The surface that this 75-residue minibinder covered on its target, the Pathogenicity locus protein, was assembled from several helical segments and the loops beside them. It combined aliphatic side chains and a pair of neighboring tryptophans with a scattering of polar and charged groups. All structures and outcomes described here were computed, with each effect judged from a predicted interface and nothing measured at the bench.

The target's sequence was: MRIPGVGKSIAHDLMNIGYHSVDDLKGEDPEEMYSKLCVFQGGHVDRCVLYVFRCAVYFSENEVHDPELLKWWNWKD

The binder began as: MSEEEKKKRIKELKKKLKKELKEARKEGLPKAAELAIMALNLLNSPKSSPDDKIALGENIEEAVEEEEQEHQQHQ

Modelled complex:
């Protein structure tokens, strides 16, 4: 996967909660993804992972991207 | 990379980010300071994996450096 901020560890996390390709992320809810990961890991997951998930869904749903929105830290609330 | 090497790299990354935070505050760069704080919170989290800390922490650290270098280009 060539998603910004998604290295080996987060790619593994995504596969564990049912996402195996970029296309699998289209239309998904980052908050729900984050909640699924918290359940899978049995506890709290760092909120930065939610920001990465927001960026990843944006990446998957668009063919042309705003360079600033590919910086996952800009998805902080 | 061994677990020991990951711990060392995280420690080095924390040290670098603390220095960059101090510089950002001194130079009045709130964006750089905010990014540095975010990275330090991630690196200090007991629940984040070492691999995530390194990958995400390095991403943010590069952004902090870029912000500070852009400021210096106008001197």
């Amino acid at each position: 996967m060539r998603i910004p901020g998604v290295g080996k560890s987060i790619a593994h996390d995504l596969m564990n909660i049912g996402y195996h390709s970029v296309d699998d992320l289209k239309g998904e809810d980052p908050e729900e993804m984050y909640s699924k990961l918290c359940v899978f890991q049995g506890g709290h997951v760092d909120r930065c992972v939610l920001y990465v998930f927001r960026c990843a869904v944006y990446f998957s749903e668009n063919e042309v991207h705003d360079p600033e929105l590919l910086k996952w830290w800009n998805w902080k609330d | 990379m061994s677990e020991e090497e990951k711990k060392k790299r995280i420690k080095e990354l924390k040290k670098k980010l603390k220095k960059e935070l101090k510089e950002a505050r001194k130079e009045g760069l709130p964006k750089a300071a905010e990014l540095a704080i975010m990275a330090l919170n991630l690196l200090n989290s007991p629940k984040s994996s070492p691999d995530d800390k390194i990958a995400l922490g390095e991403n943010i650290e590069e952004a902090v450096e870029e912000e500070e270098q852009e400021h210096q280009q106008h001197q």

In the starting model, the binder's second helix contributed L35, M38 and L42 to the interface, a loop contributed S48, and the third helix contributed D52, L56, N59, I60 and A63. Each variant was made from the best design so far, the template, and was compared with it. All mutations were in the binder.

The first variant combined M38F and D52F. M38 had rested against the target's C48, W73 and K76, while D52 had hydrogen-bonded to the target's S9, close to the like charge of D13. The pair ranked far worse, and the binder could no longer be placed with confidence. A rigid ring may have been too bulky at either site, but the two effects could not be separated.

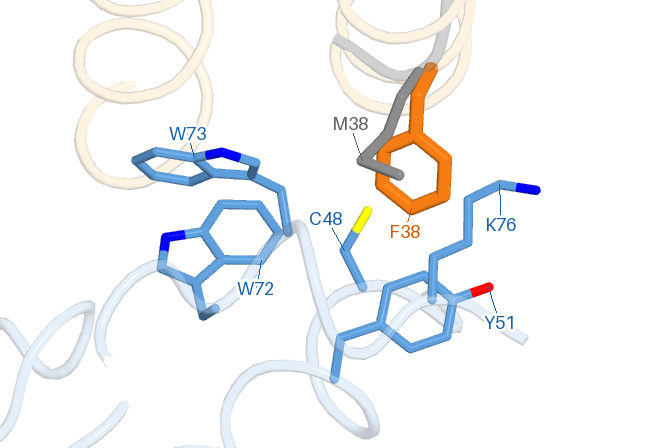
M38F is overlaid on the template's pose near target C48, W73 and K76, with the old side chain in gray, the new one in orange and target residues in blue. Here and below, any dashes link polar atoms that lie close in one sampled model; the text goes by what most predictions agree on, which may be fewer bonds.

D52M changed only the aspartate beside the target's S9 and D13. The ranking hardly moved, and the template was kept. Methionine lay against the target's V49, so a nonpolar contact and relief from charge repulsion may have roughly paid for the lost hydrogen bond.

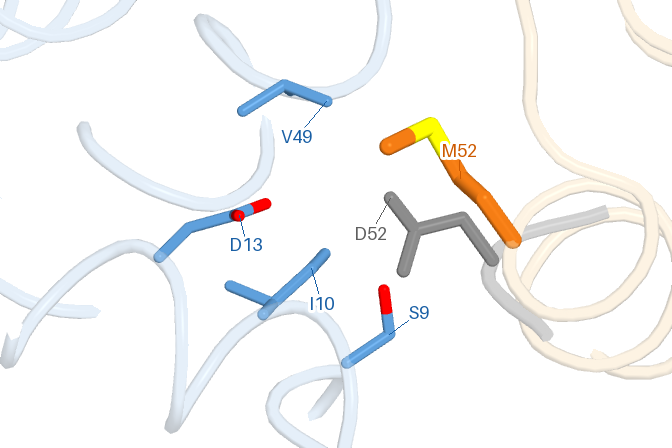
D52M is shown with target S9, I10, D13 and V49.

L56F replaced a leucine that sat among the target's I10, V52 and W72. The calculation strongly disfavored it and gave no reliable pose. Since the side chain remained hydrophobic, the likely problem was fitting a larger, flat ring into that space.

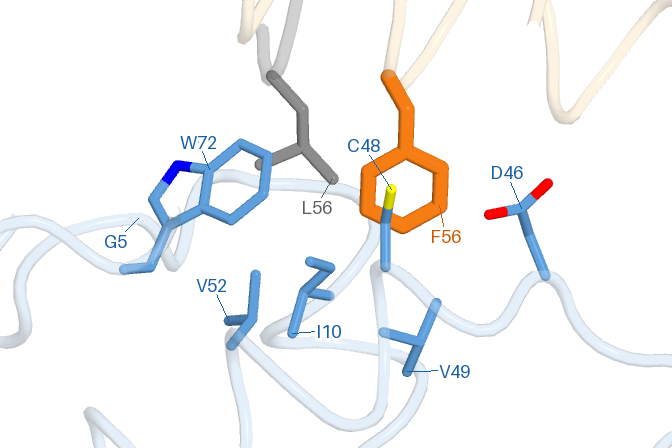
L56F appears among target I10, C48, V52 and W72.

M38Y and L42W put aromatics in place of the methionine on the target's C48, W73 and K76 and the leucine on its D46. The result was a large predicted loss. There were no trustworthy contacts to inspect, though crowding by one or both rings seemed plausible.

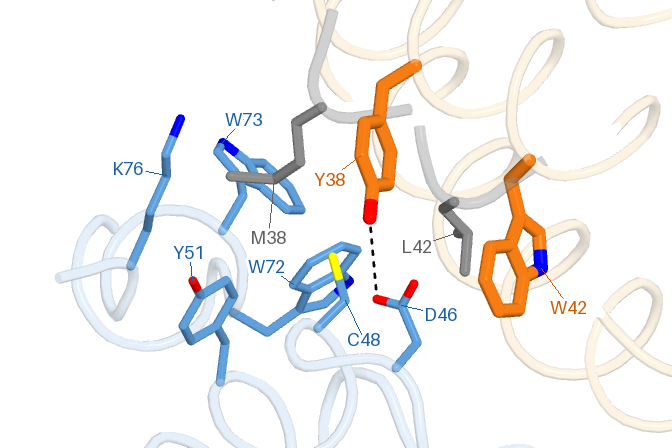
M38Y and L42W are drawn with target D46, C48, W73 and K76.

S48H with D52S altered two hydrogen-bonding residues, whose partners had been the target's D46 and S9, respectively. This variant ranked far below the template, and its docking was uncertain. Losing the short serine link to D46 may have mattered, although S48H was never tried alone.

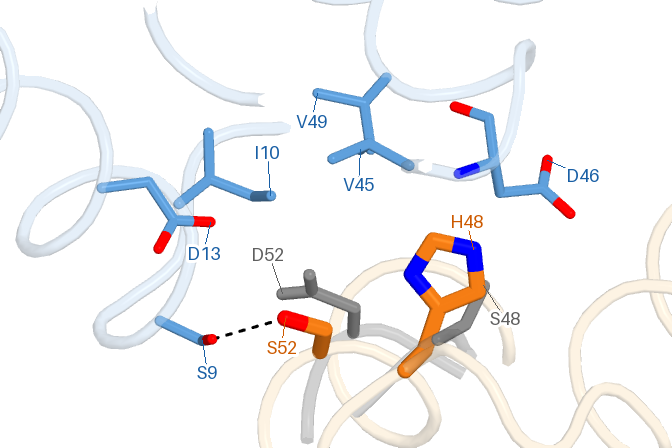
S48H and D52S are seen beside target S9, D13, V45 and D46.

Next came K47R and N59F. The loop lysine had only grazed the target's H44, whereas the asparagine had hydrogen-bonded to its W72 and touched both W72 and W73. Together the mutations were predicted to diminish binding. Arginine now leaned on H44, and phenylalanine reached the target's P4 and G5 as well as both tryptophans. The extra packing perhaps failed to make up for the hydrogen bond that phenylalanine could not form.

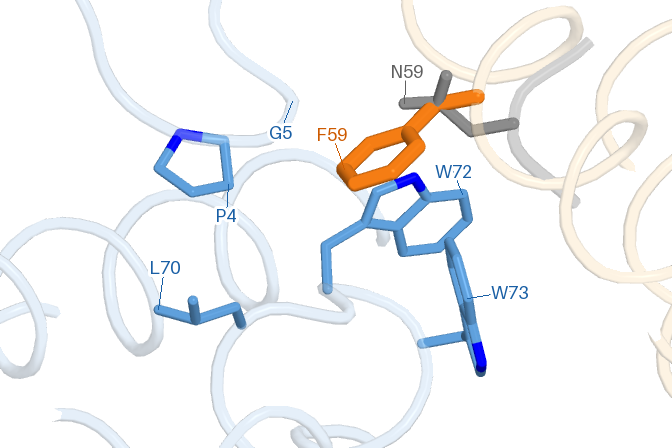
N59F is shown with target P4, G5, W72 and W73.

L42K placed a positive charge where leucine had lain against the target's D46. It was heavily disfavored by the calculation, and no dependable arrangement emerged. A salt bridge was conceivable on paper, but this position may have needed leucine's nonpolar bulk more than a complementary charge.

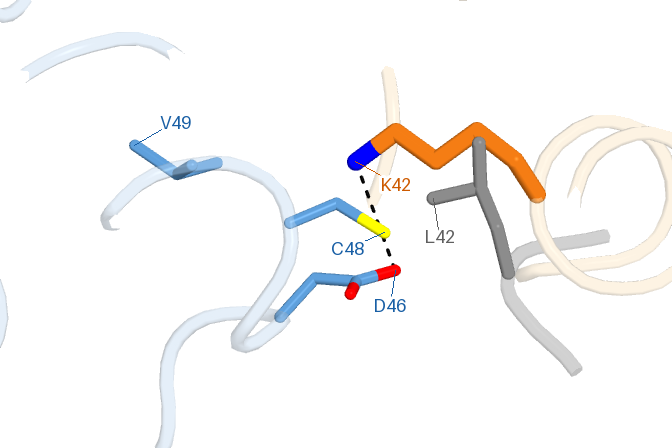
L42K appears next to target D46, C48 and V49.

E34W changed a glutamate that had made only glancing contact with the target's K76. It ranked much worse, leaving the binder's position unresolved. So slight an original contact did not explain a loss of that size.

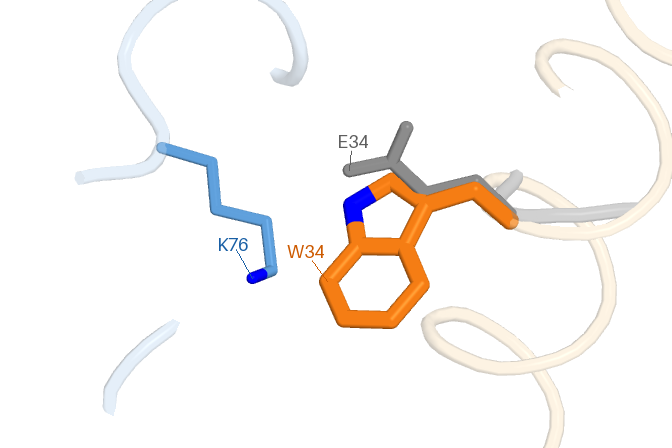
E34W is superimposed on the template's pose beside target K76.

E34Y and L56R together replaced that same glutamate near K76 and the leucine facing the target's I10, V52 and W72. A large predicted loss followed, again without a credible pose. Burying arginine's charge among hydrophobic groups was a likely cost, but an aromatic at binder position 34 had already fared badly alone, so either mutation could have contributed.

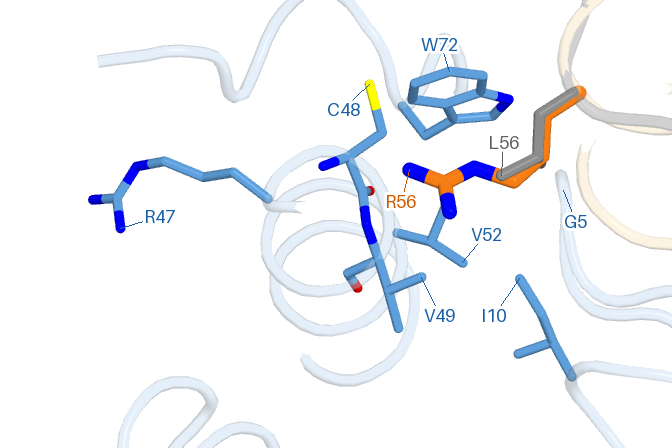
L56R is laid onto the template's pose among target I10, V49, V52 and W72.

A39I and L56I enlarged an alanine that had no consistent target contact and reshaped the leucine on the target's I10, V52 and W72. The pair was predicted to diminish binding sharply, and the complex was poorly defined. Isoleucine's branch near the backbone might have spoiled the fit at position 56, or the added bulk at 39 might have disturbed the binder's own packing.

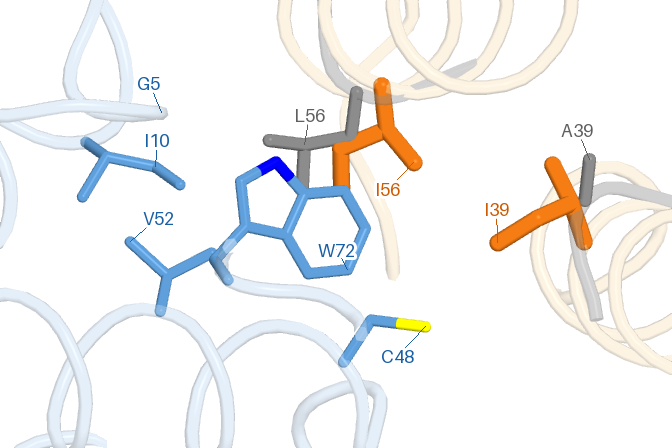
L56I and A39I are overlaid on the template's pose with target I10, C48, V52 and W72.

A63L extended a side chain whose methyl group had touched the target's W73. This ranked far worse and yielded no convincing placement. The binder's helix probably passed too close to the tryptophan to leave room for leucine.

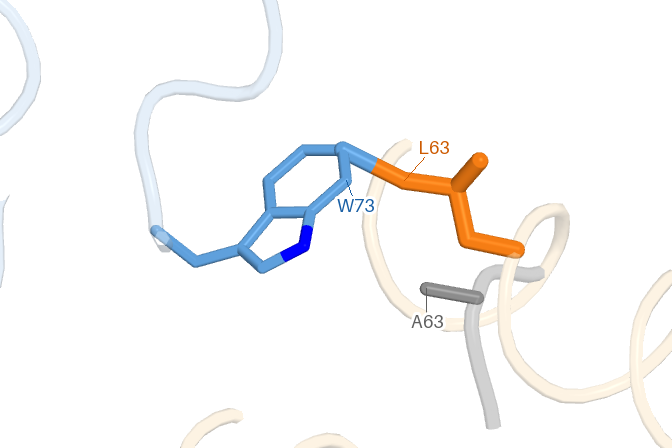
A63L is drawn beside target W73.

K47G and N59Q removed the lysine side chain that brushed the target's H44 and lengthened the amide that met its W72 and W73. The calculation strongly favored this variant, which became the template. Glutamine kept the hydrogen bond to W72 and also reached the target's G5, touching it and bonding to its backbone, while G47 still scarcely met H44. Elsewhere, binder L42 gained contact with target C48, binder S48 bonded to the backbone of target D46, and the backbone of binder D52 bonded to target S9. The extra methylene plausibly let the amide bridge two parts of the site, though glycine may also have helped by relaxing the loop. Neither mutation was isolated.

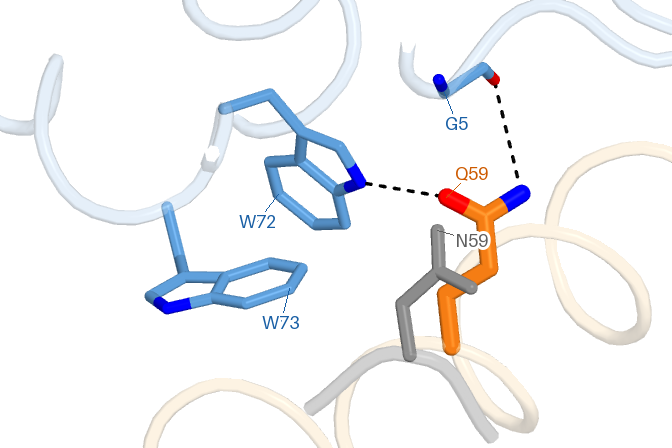
N59Q is shown with target G5, W72 and W73.

On this template, D52H replaced an aspartate that bonded to the target's S9, touched I10 and sat near D13. It ranked better and was carried forward. Histidine hydrogen-bonded to D13 and lay against the target's V49. Binder M38 picked up target Y51, although the recently gained contacts of binder L42 and S48 lapsed, as did that of binder L56 with target I10. Turning a repulsive neighbor into a bonding partner was the likely benefit. Methionine, tried on the earlier template, had reached V49 without any such bond.

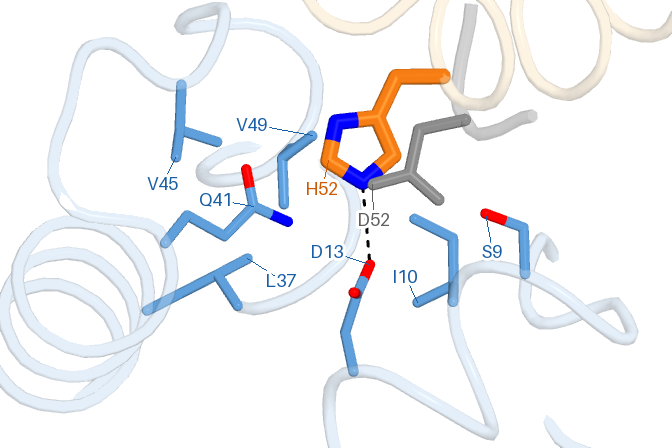
D52H appears with target S9, I10, D13 and V49.

Q59W exchanged the glutamine linking the target's G5 backbone and W72 for an indole. The predicted loss was large. Tryptophan spread over the target's P4, G5, W72 and W73 but made neither hydrogen bond, and a bond from binder S45 to target D46 also disappeared. As with phenylalanine earlier, broad aromatic contact seemed a poor substitute for well-placed polar atoms.

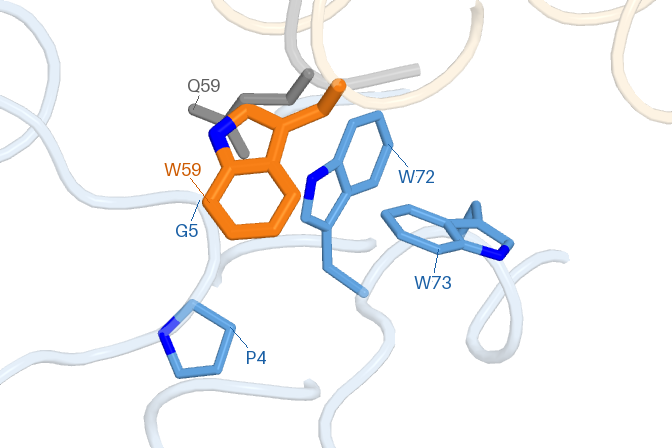
Q59W is drawn among target P4, G5, W72 and W73.

M38I and Q59D changed the methionine now spanning the target's C48, Y51, W73 and K76, along with the glutamine bonded to its G5 and W72. The combination was disfavored by the calculation. Isoleucine retained only K76, and aspartate held on to W72 but lost G5. Binder K31 also came near the like charge of target K71. Both shorter side chains appeared to lack reach, though their shares of the loss were unknown.

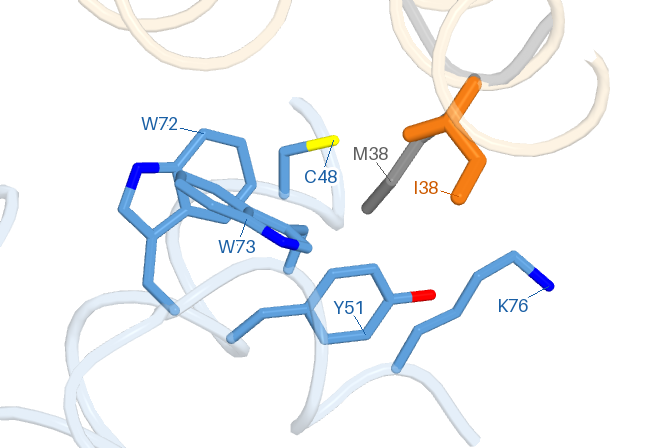
M38I is seen with target C48, Y51, W73 and K76.

L35A and A55E trimmed a leucine lying on the target's W73 and added a carboxylate where alanine had made no lasting contact. They were predicted to boost binding, and both were kept. A35 still touched W73, while E55 settled against the target's G7 and S9 and hydrogen-bonded to the backbone of G7, K8, S9 and I10. That stretch led into a target helix, and the free backbone NH groups at the start of a helix are natural partners for a carboxylate. Binder K31 also formed a salt bridge with target E68, and binder M38 and S48 gained packing against target W72 and D46, respectively, while binder L56 lost touch with target V49. Helix capping by E55 was an attractive explanation, but L35A could have contributed too.

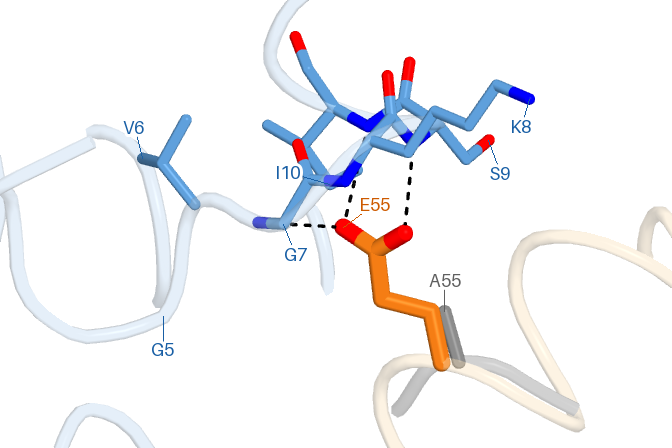
A55E is shown beside the target segment from G5 to I10.

That variant was the best overall. It carried L35A, K47G, D52H, A55E and N59Q, ranked far better than the starting design, and had a confidently predicted interface.

Its sequence was: MSEEEKKKRIKELKKKLKKELKEARKEGLPKAAEAAIMALNLLNSPGSSPDHKIELGEQIEEAVEEEEQEHQQHQ

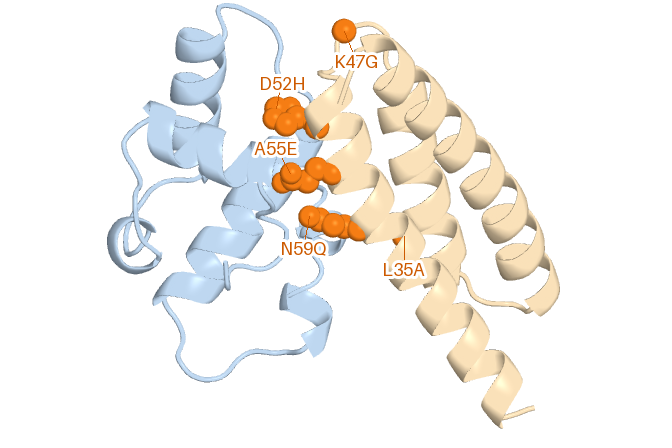
The whole final complex is shown with the target in pale blue, the binder in pale orange and the side chains that differ from the start as orange spheres.

Taken together, the predictions favored a closely fitted nonpolar center. On the binder, this meant a flexible methionine at 38 reaching across the target's C48, Y51, W72, W73 and K76, a leucine at 56 against its C48, V52 and W72, and a leucine at 42 beside its D46. Binder I60, which was never varied, covered the tryptophan pair, while alanine was preferred to leucine at 63 and was sufficient at 35.

Around that center, the predictions favored polar side chains with specific partners on the target: histidine at 52 for D13, glutamine at 59 for the G5 backbone and W72, glutamate at 55 for the backbone from G7 to I10, and serine at 48 for D46. The support for E55 and S48, as for G47 and A35, came only from paired mutations. The changes to avoid were aromatics at binder positions 34, 56 and 59, lysine at 42 and added bulk at 63, and, less certainly, rings or a shorter branched side chain at 38.